The target was the trafficking protein particle complex subunit from core chlorophytes.

Target sequence: MIVCAAVIGQQNNPLYLETFQQAGTGSEGALRFHYIVHCSLDAVEEKLLQPQKTPGEPSDAYLGLLYPTEDFRVYGYVSNTRMKFILVLDDVAPKDDEMRLIFKRFHAAFIDAVSNPFYTVNTPITSPSFDASIRTIMTTV

Starting binder sequence: QSEKQIRSRIYWQSATEFKKLPYSEKERIRFGKKFEKFYLQFSLKELLRMSPKEIVERFVREVLN

A model of the two together, with the target as the first chain:
């Protein structure tokens, strides 16, 4: 299951980071996911420095598994504008095609949220409609 | 900014300071539960009086040693 979703700005600043609680899990665990996502950004940067493996194809936004932790698997996606999207899973992930689709939906929801003329670039995303969209996307897997 | 947002910002900045210490990535990930528990003992007023570097130094001294 997806237990955390995050959007990280170009200055490695969190714009969105929410957890999807399991039964019996309180808010005390939320900061652990902040820490896990923060740790994953080194792996994102490392993957971004790797040369293109398939000449002539566009750069793939999906980074795949960044690293497993003891309890979690962390997946990454980077947009053309260098926005980082992180998903934390507590179990075996779906196949790569499903993960790519989930990230594409996540990215599309982000675009909708930041296209609002009242949104200030590079600030936290507090839109309730965005949060509702993310919760729908992440809980239908 | 809400209290939740301020606490999250300071926590994120503290993680950045912790990354500067000579721990492996695996060790830093493993310490996350302990760091969260340590961090949650502080009120917002206490957190605002400390720098992120000071918070990490106290964590290392008081929890990891």
């Amino acid at each position: 299951m997806i237990v955390c979703a995050a959007v990280i700005g170009q200055q490695n600043n969190p714009l969105y980071l929410e957890t999807f609680q399991q039964a019996g899990t309180g808010s005390e665990g939320a900061l652990r996911f902040h820490y896990i996502v923060h740790c994953s950004l080194d792996a994102v940067e490392e993957k971004l420095l790797q040369p293109q493996k398939t000449p002539g194809e566009p750069s793939d936004a999906y980074l795949g598994l960044l690293y497993p932790t003891e309890d979690f698997r962390v997946y990454g996606y980077v947009s053309n504008t260098r926005m980082k999207f992180i998903l934390v899973l507590d179990d075996v992930a779906p196949k790569d095609d499903e993960m790519r689709l989930i990230f594409k939906r996540f990215h599309a929801a982000f675009i909708d949220a930041v296209s609002n003329p009242f949104y200030t670039v590079n600030t936290p995303i507090t839109s309730p409609s965005f949060d509702a969209s993310i919760r729908t996307i992440m809980t239908t897997v | 900014q809400s209290e939740k947002q301020i606490r999250s910002r300071i926590y994120w900045q503290s993680a950045t300071e912790f990354k500067k210490l000579p721990y492996s990535e695996k060790e830093r990930i493993r310490f996350g539960k302990k760091f969260e528990k340590f961090y949650l003992q502080f009120s917002l007023k206490e957190l605002l009086r400390m720098s992120p570097k000071e918070i990490v130094e106290r964590f290392v001294r008081e929890v990891l040693n």

All structures and binding effects described here were predicted by computation, and none was measured in a laboratory.

The first design made the mutation Y11->F in helix 1 of the binder, where the tyrosine lay against target L31, H34 and Y35. Predicted binding was greatly improved over the starting binder, and this design became the template for further mutations. F11 touched the same residues, so the gain probably came from removing a hydroxyl that was costly to bury in this largely nonpolar patch.

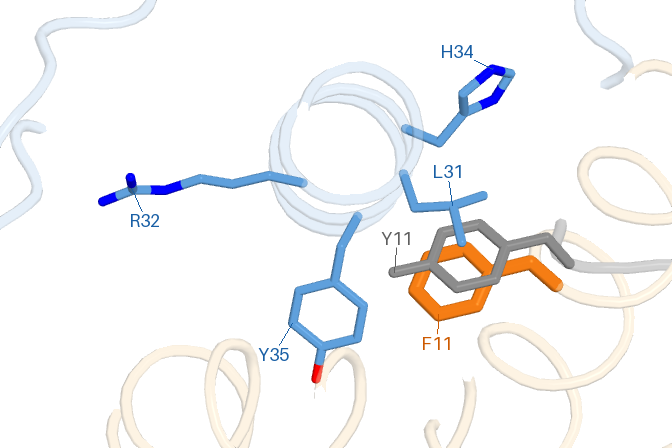
Y11->F, with the old side chain in gray, the new one in orange and target L31, R32, H34 and Y35 in blue. Here and below, any dashes link polar atoms that lie close in one sampled model; the discussion ignores those that don't recur across predictions.

R28->V, in binder helix 2, replaced an arginine that formed a salt bridge with target D42 and a backbone hydrogen bond to target Y35. The mutation was predicted to impair binding and was not kept. V28 preserved the backbone bond but lost the salt bridge, a loss that new hydrogen bonds from binder K19 to target H38 apparently did not offset.

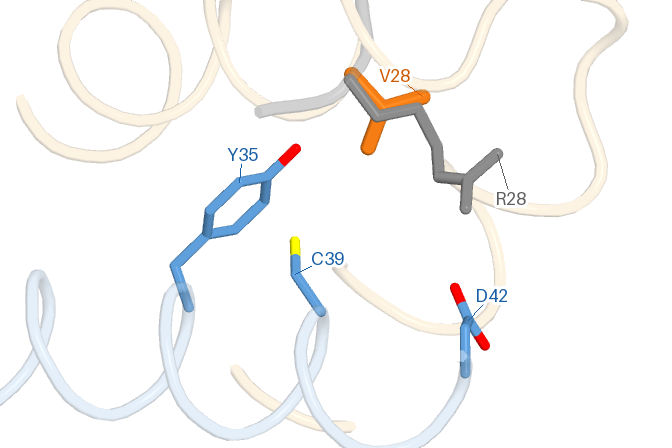
R28->V beside target Y35, C39 and D42.

E25->K reversed the charge of a helix 2 residue that sat close to target E46. The design was a better predicted binder and became the template. K25 formed a salt bridge with E46 where two negative charges had faced each other. Either the new attraction or relief of the old repulsion could have explained the gain.

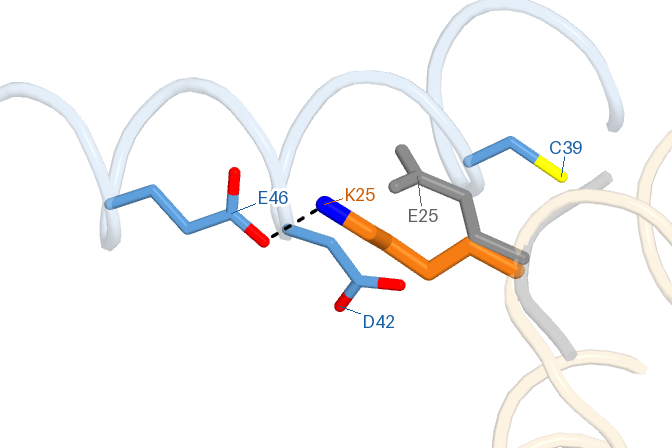
E25->K with target C39, D42 and E46.

G32->V added a branched side chain to helix 2, where the glycine had only grazed target Y35. By the model, this design was far less likely to bind, and G32 stayed. V32 pressed against target R32 and Y35, and binder I29 reached target T69, but binder K25 lost its salt bridge. The added bulk may have shifted the helix from its close seat on the target.

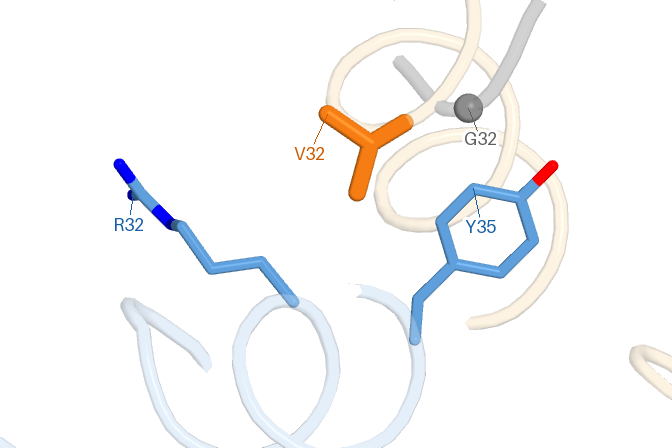
G32->V next to target R32 and Y35.

G32->M put a longer, more flexible side chain in place of the same glycine beside target Y35. It was predicted to destabilize the complex severely and was dropped. M32 touched target R32, Y35 and I36, while binder I29 came away from target C39. Both substitutions at this position added contacts yet fared much worse, suggesting that there was little room for a side chain.

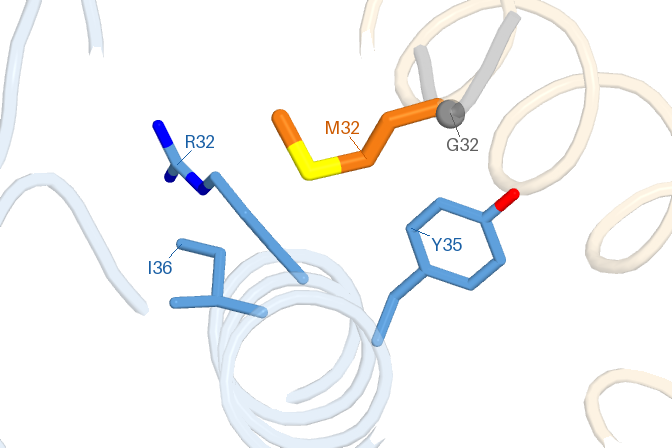
G32->M among target R32, Y35 and I36.

In helix 1, A15->Q lengthened a small residue nestled against target Y35 and H38. Predicted binding was sharply reduced, so the template kept alanine. Q15 touched the same pair, but binder F35 lost its contact with target Y35. A larger, polar group probably crowded this spot and disturbed the packing around the target tyrosine.

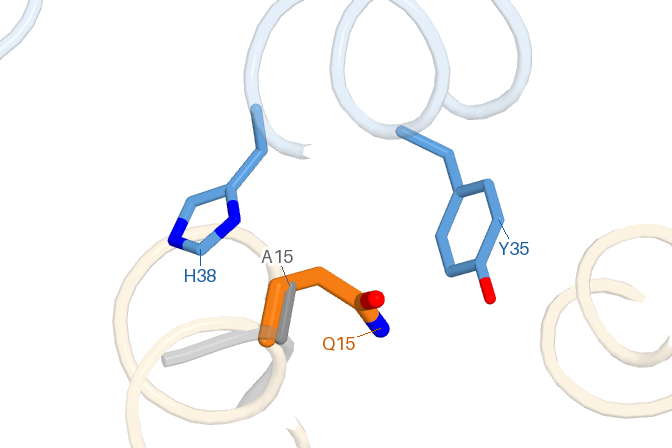
A15->Q with target Y35 and H38.

W12->S removed a helix 1 tryptophan that contacted target I8, P14, H34, V37, H38 and L41 and donated a hydrogen bond to the backbone of target N12. The design was a far poorer predicted binder and was set aside. It could not be placed reliably on the target, so its contacts were uncertain. Serine was presumably much too small to fill the pocket that had held the indole ring.

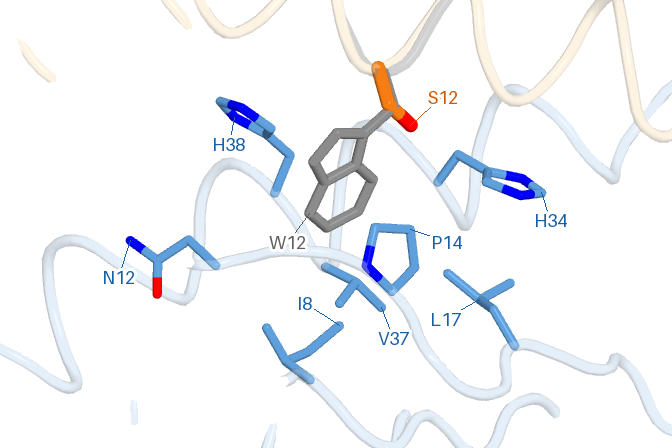
W12->S laid onto the template's pose, with target I8, N12, P14, L17, H34, V37 and H38.

E36->G removed a helix 2 side chain that rested on target L31 and R32. Predicted binding was reduced, and E36 was retained. G36 only brushed L31. Binder K37 and L40 gained contacts with target E28 and S27, respectively, while binder K19 lost one with target H38. Lost packing and glycine's low helix propensity may both have contributed.

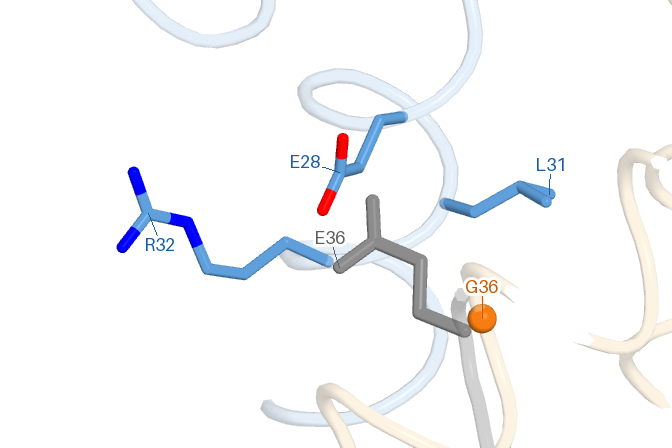
E36->G near target E28, L31 and R32.

K25->A took away the helix 2 lysine that paired with target E46. Predicted binding was essentially unchanged, and the template kept K25. A25 had no salt bridge and only a faint contact with target D42. This suggested that the earlier gain from E25->K came mostly from removing the negative charge.

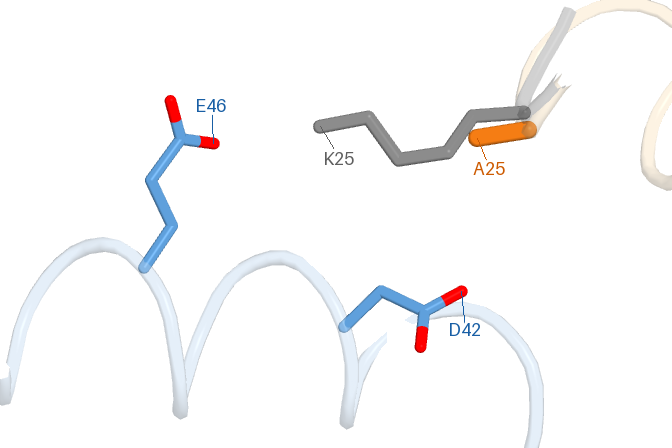
K25->A beside target D42 and E46.

The next design combined F18->L + I29->R. In helix 1, F18 had leaned on target Y35, and in helix 2, I29 had touched target C39 and Y67. The pair was predicted to stabilize the complex, and both mutations entered the template. L18 and R29 kept the same partners, so the contacts did not explain the gain. Leucine may have fitted better, or arginine may have suited the acidic surface nearby, but neither could be credited alone.

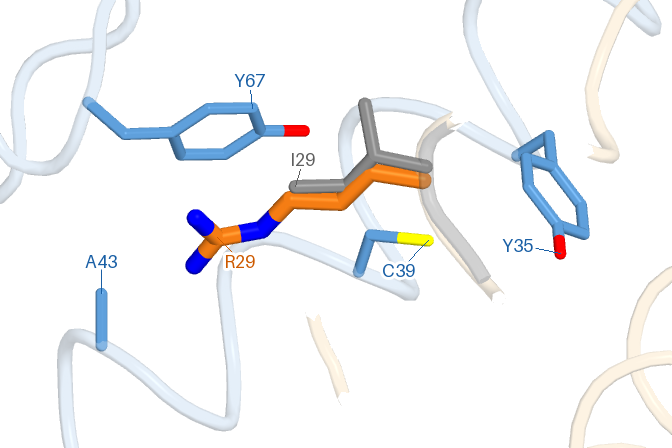
I29->R with target Y35, C39, A43 and Y67.

R7->Q neutralized a helix 1 residue that scarcely reached target L31. The design was about as likely to bind as the template, by the model, and was not adopted. Q7 was equally peripheral, which probably explained the tolerance. A new hydrogen bond from binder E36 to the backbone of target R32 brought no evident benefit.

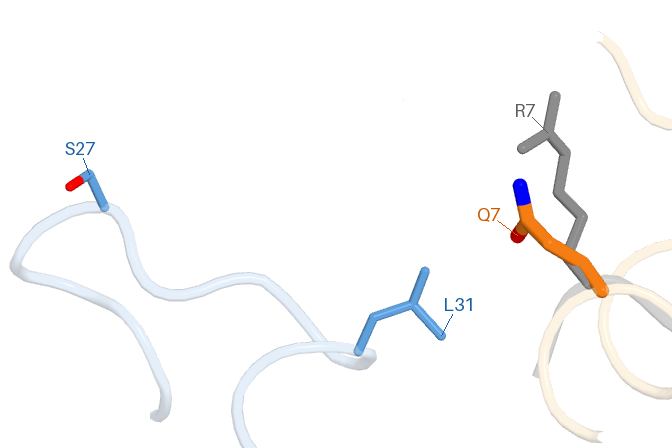
R7->Q near target S27 and L31.

W12->L placed a medium-sized hydrophobic residue where the helix 1 tryptophan had filled the pocket between target I8, P14 and the helix bearing H34 and H38. The mutation was predicted to impair binding greatly, and W12 stayed. L12 reached only H34 and H38, the hydrogen bond to target N12 was gone, and binder T16 lost its backbone bond to H38. Hydrophobicity alone seemed insufficient without the indole's size and hydrogen bond donor.

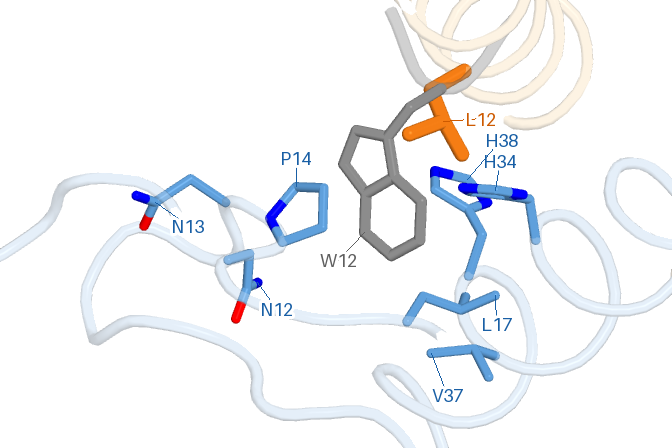
W12->L among target N12, P14, H34, V37 and H38.

K4->Y + Y39->R changed both helices. Binder K4, in helix 1, had lightly touched target E18, and binder Y39, in helix 2, had lain against target L31. The result was a much poorer predicted binder, and neither mutation was kept. Y4 contacted target S27, A30 and L31 and hydrogen bonded to target H34. R39 still touched L31, but binder L40 no longer did. Packing around L31 may have been upset, though the two mutations' effects could not be separated.

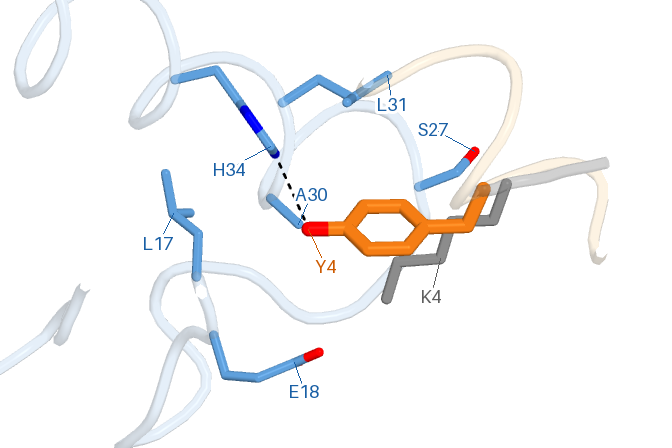
K4->Y with target E18, S27, A30, L31 and H34.

K25->V replaced the helix 2 lysine, which in this template lay along target D42 and paired with target E46. The mutation had no appreciable effect on predicted binding, and K25 remained. V25 made only glancing contact with D42. As with alanine, a neutral residue seemed to serve about as well as the salt bridge.

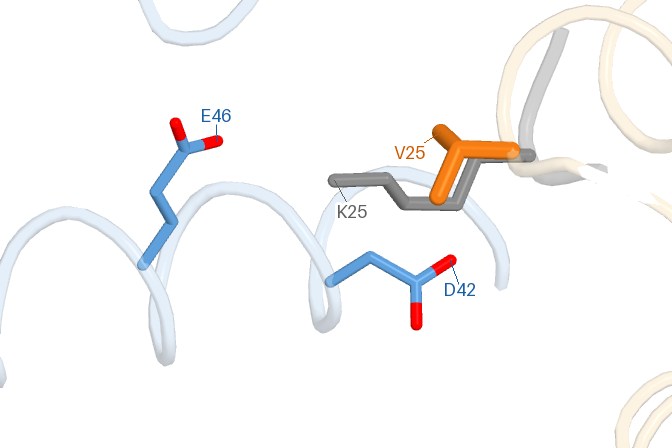
K25->V beside target D42 and E46.

R29->L exchanged the helix 2 arginine lying against target C39 and Y67 for a nonpolar residue. The design was less likely to bind, by the model, so arginine was kept. L29 touched the same residues, leaving no explanation in the contacts. A longer-range attraction between arginine and the target's acidic residues was plausible, and would also fit the gain when I29 was replaced together with F18.

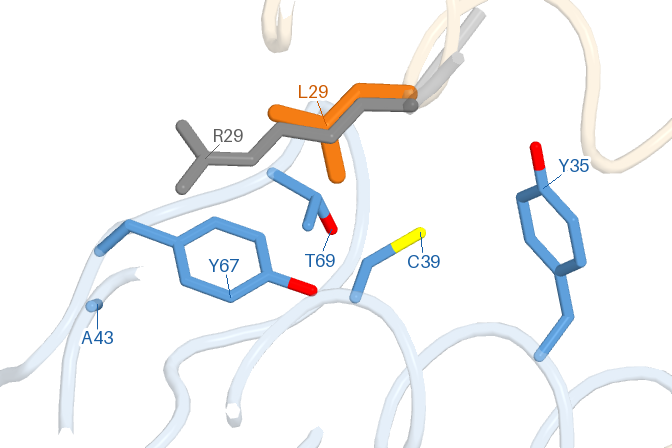
R29->L with target Y35, C39, A43, Y67 and T69.

F11->V shortened the helix 1 residue that spanned target L31, H34 and Y35. It was predicted to destabilize the complex and was discarded. V11 held on to L31 alone, and a new salt bridge between binder K4 and target E18 did not make up the difference. An aromatic ring was probably needed to reach across the whole patch.

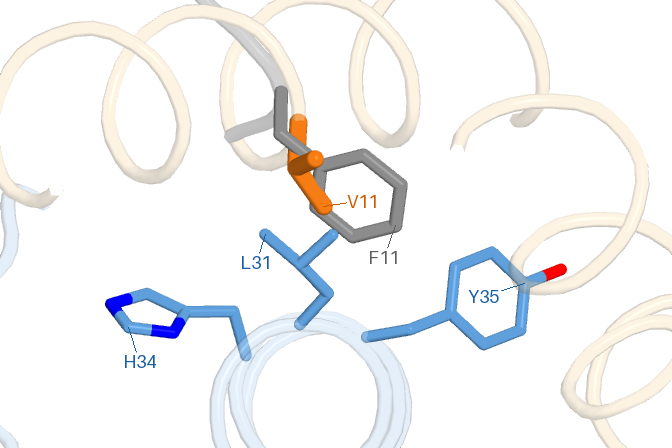
F11->V facing target L31, H34 and Y35.

L18->Y introduced a phenol ring in helix 1, where the leucine had rested on target Y35. Predicted binding was reduced, and the template kept L18. Despite its size, Y18 hardly met Y35. The rigid ring may have fitted less well than leucine, although phenylalanine had made this contact, so the hydroxyl could also have been responsible.

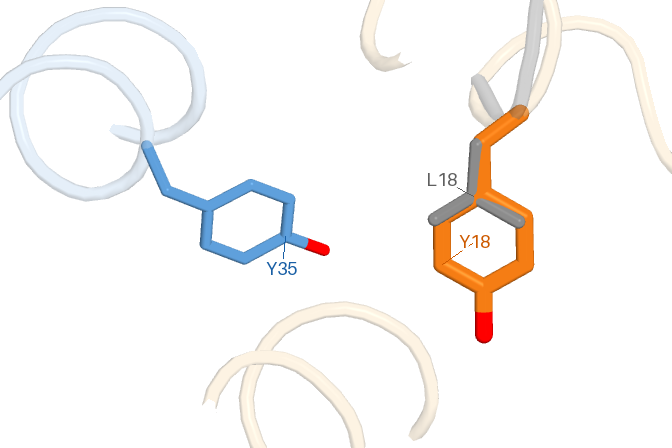
L18->Y next to target Y35.

K25->A was tried again, now in the template carrying L18 and R29, where the lysine touched target D42 and paired with target E46. Predicted binding stayed about level, and the template was left as it was. A25 only skimmed D42. The result again suggested that avoiding an acidic residue here mattered more than forming an ion pair.

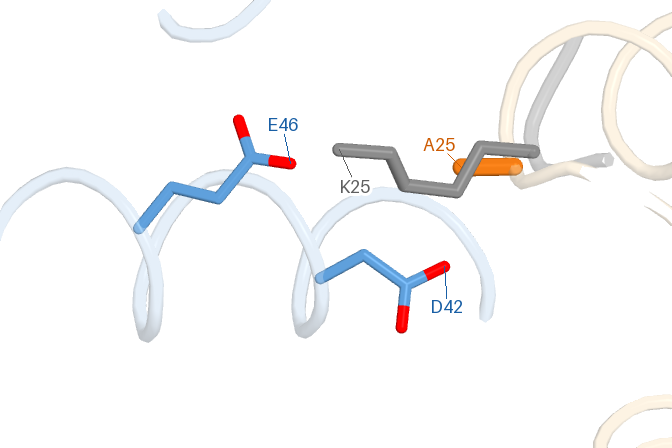
K25->A with target D42 and E46.

A15->L put a larger nonpolar residue in place of the helix 1 alanine tucked against target Y35 and H38. This design was a poorer predicted binder and was not carried forward. L15 kept both contacts, but binder L18 and F35 lost theirs with target Y35. The penalty was smaller than with glutamine, consistent with bulk being unfavorable here and polarity adding to the cost.

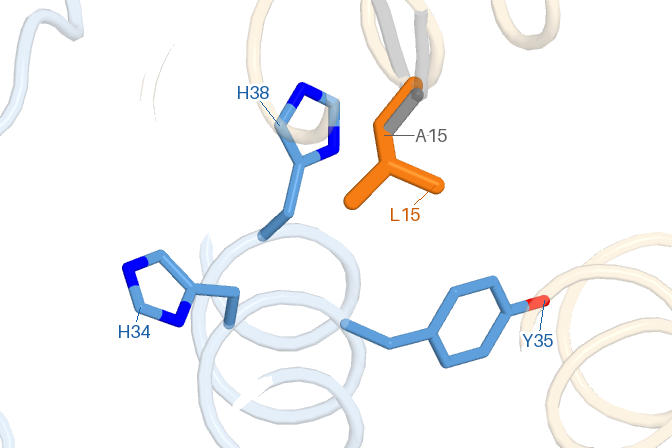
A15->L beside target H34, Y35 and H38.

The best design overall carried Y11->F + F18->L + E25->K + I29->R. It was a far better predicted binder than the starting sequence, and its interface was modelled with confidence.

Final binder sequence: QSEKQIRSRIFWQSATELKKLPYSKKERRRFGKKFEKFYLQFSLKELLRMSPKEIVERFVREVLN

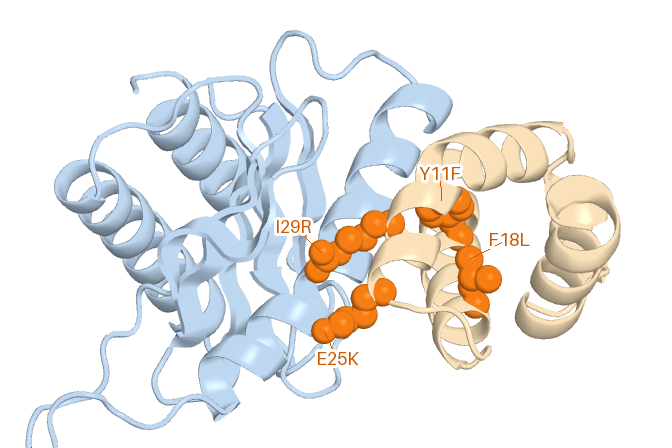
The whole final complex, with the target in pale blue, the binder in pale orange and the side chains that differ from the start as orange spheres.

Overall, the predictions favored a binder that laid two helices closely along the target helix running from E28 to E46. In binder helix 1, the main anchor was W12, which filled a pocket and hydrogen bonded to the backbone of target N12, and neither serine nor leucine could replace it. Position 11 did best with phenylalanine across target L31, H34 and Y35, and position 18 did better with leucine than with tyrosine. Binder T16 and K19 engaged target H38 and D42 but were never varied.

In binder helix 2, the predictions favored arginine at 28 to pair with target D42, arginine over leucine at 29 beside target C39 and Y67, and glutamate over glycine at 36 against target L31 and R32. Position 25 accepted lysine, alanine or valine, and the residue to avoid there was glutamate, which faced target E46. The predictions also favored keeping binder A15 and G32 small, since every larger residue tried at these positions beside target Y35 reduced predicted binding, even when it added contacts.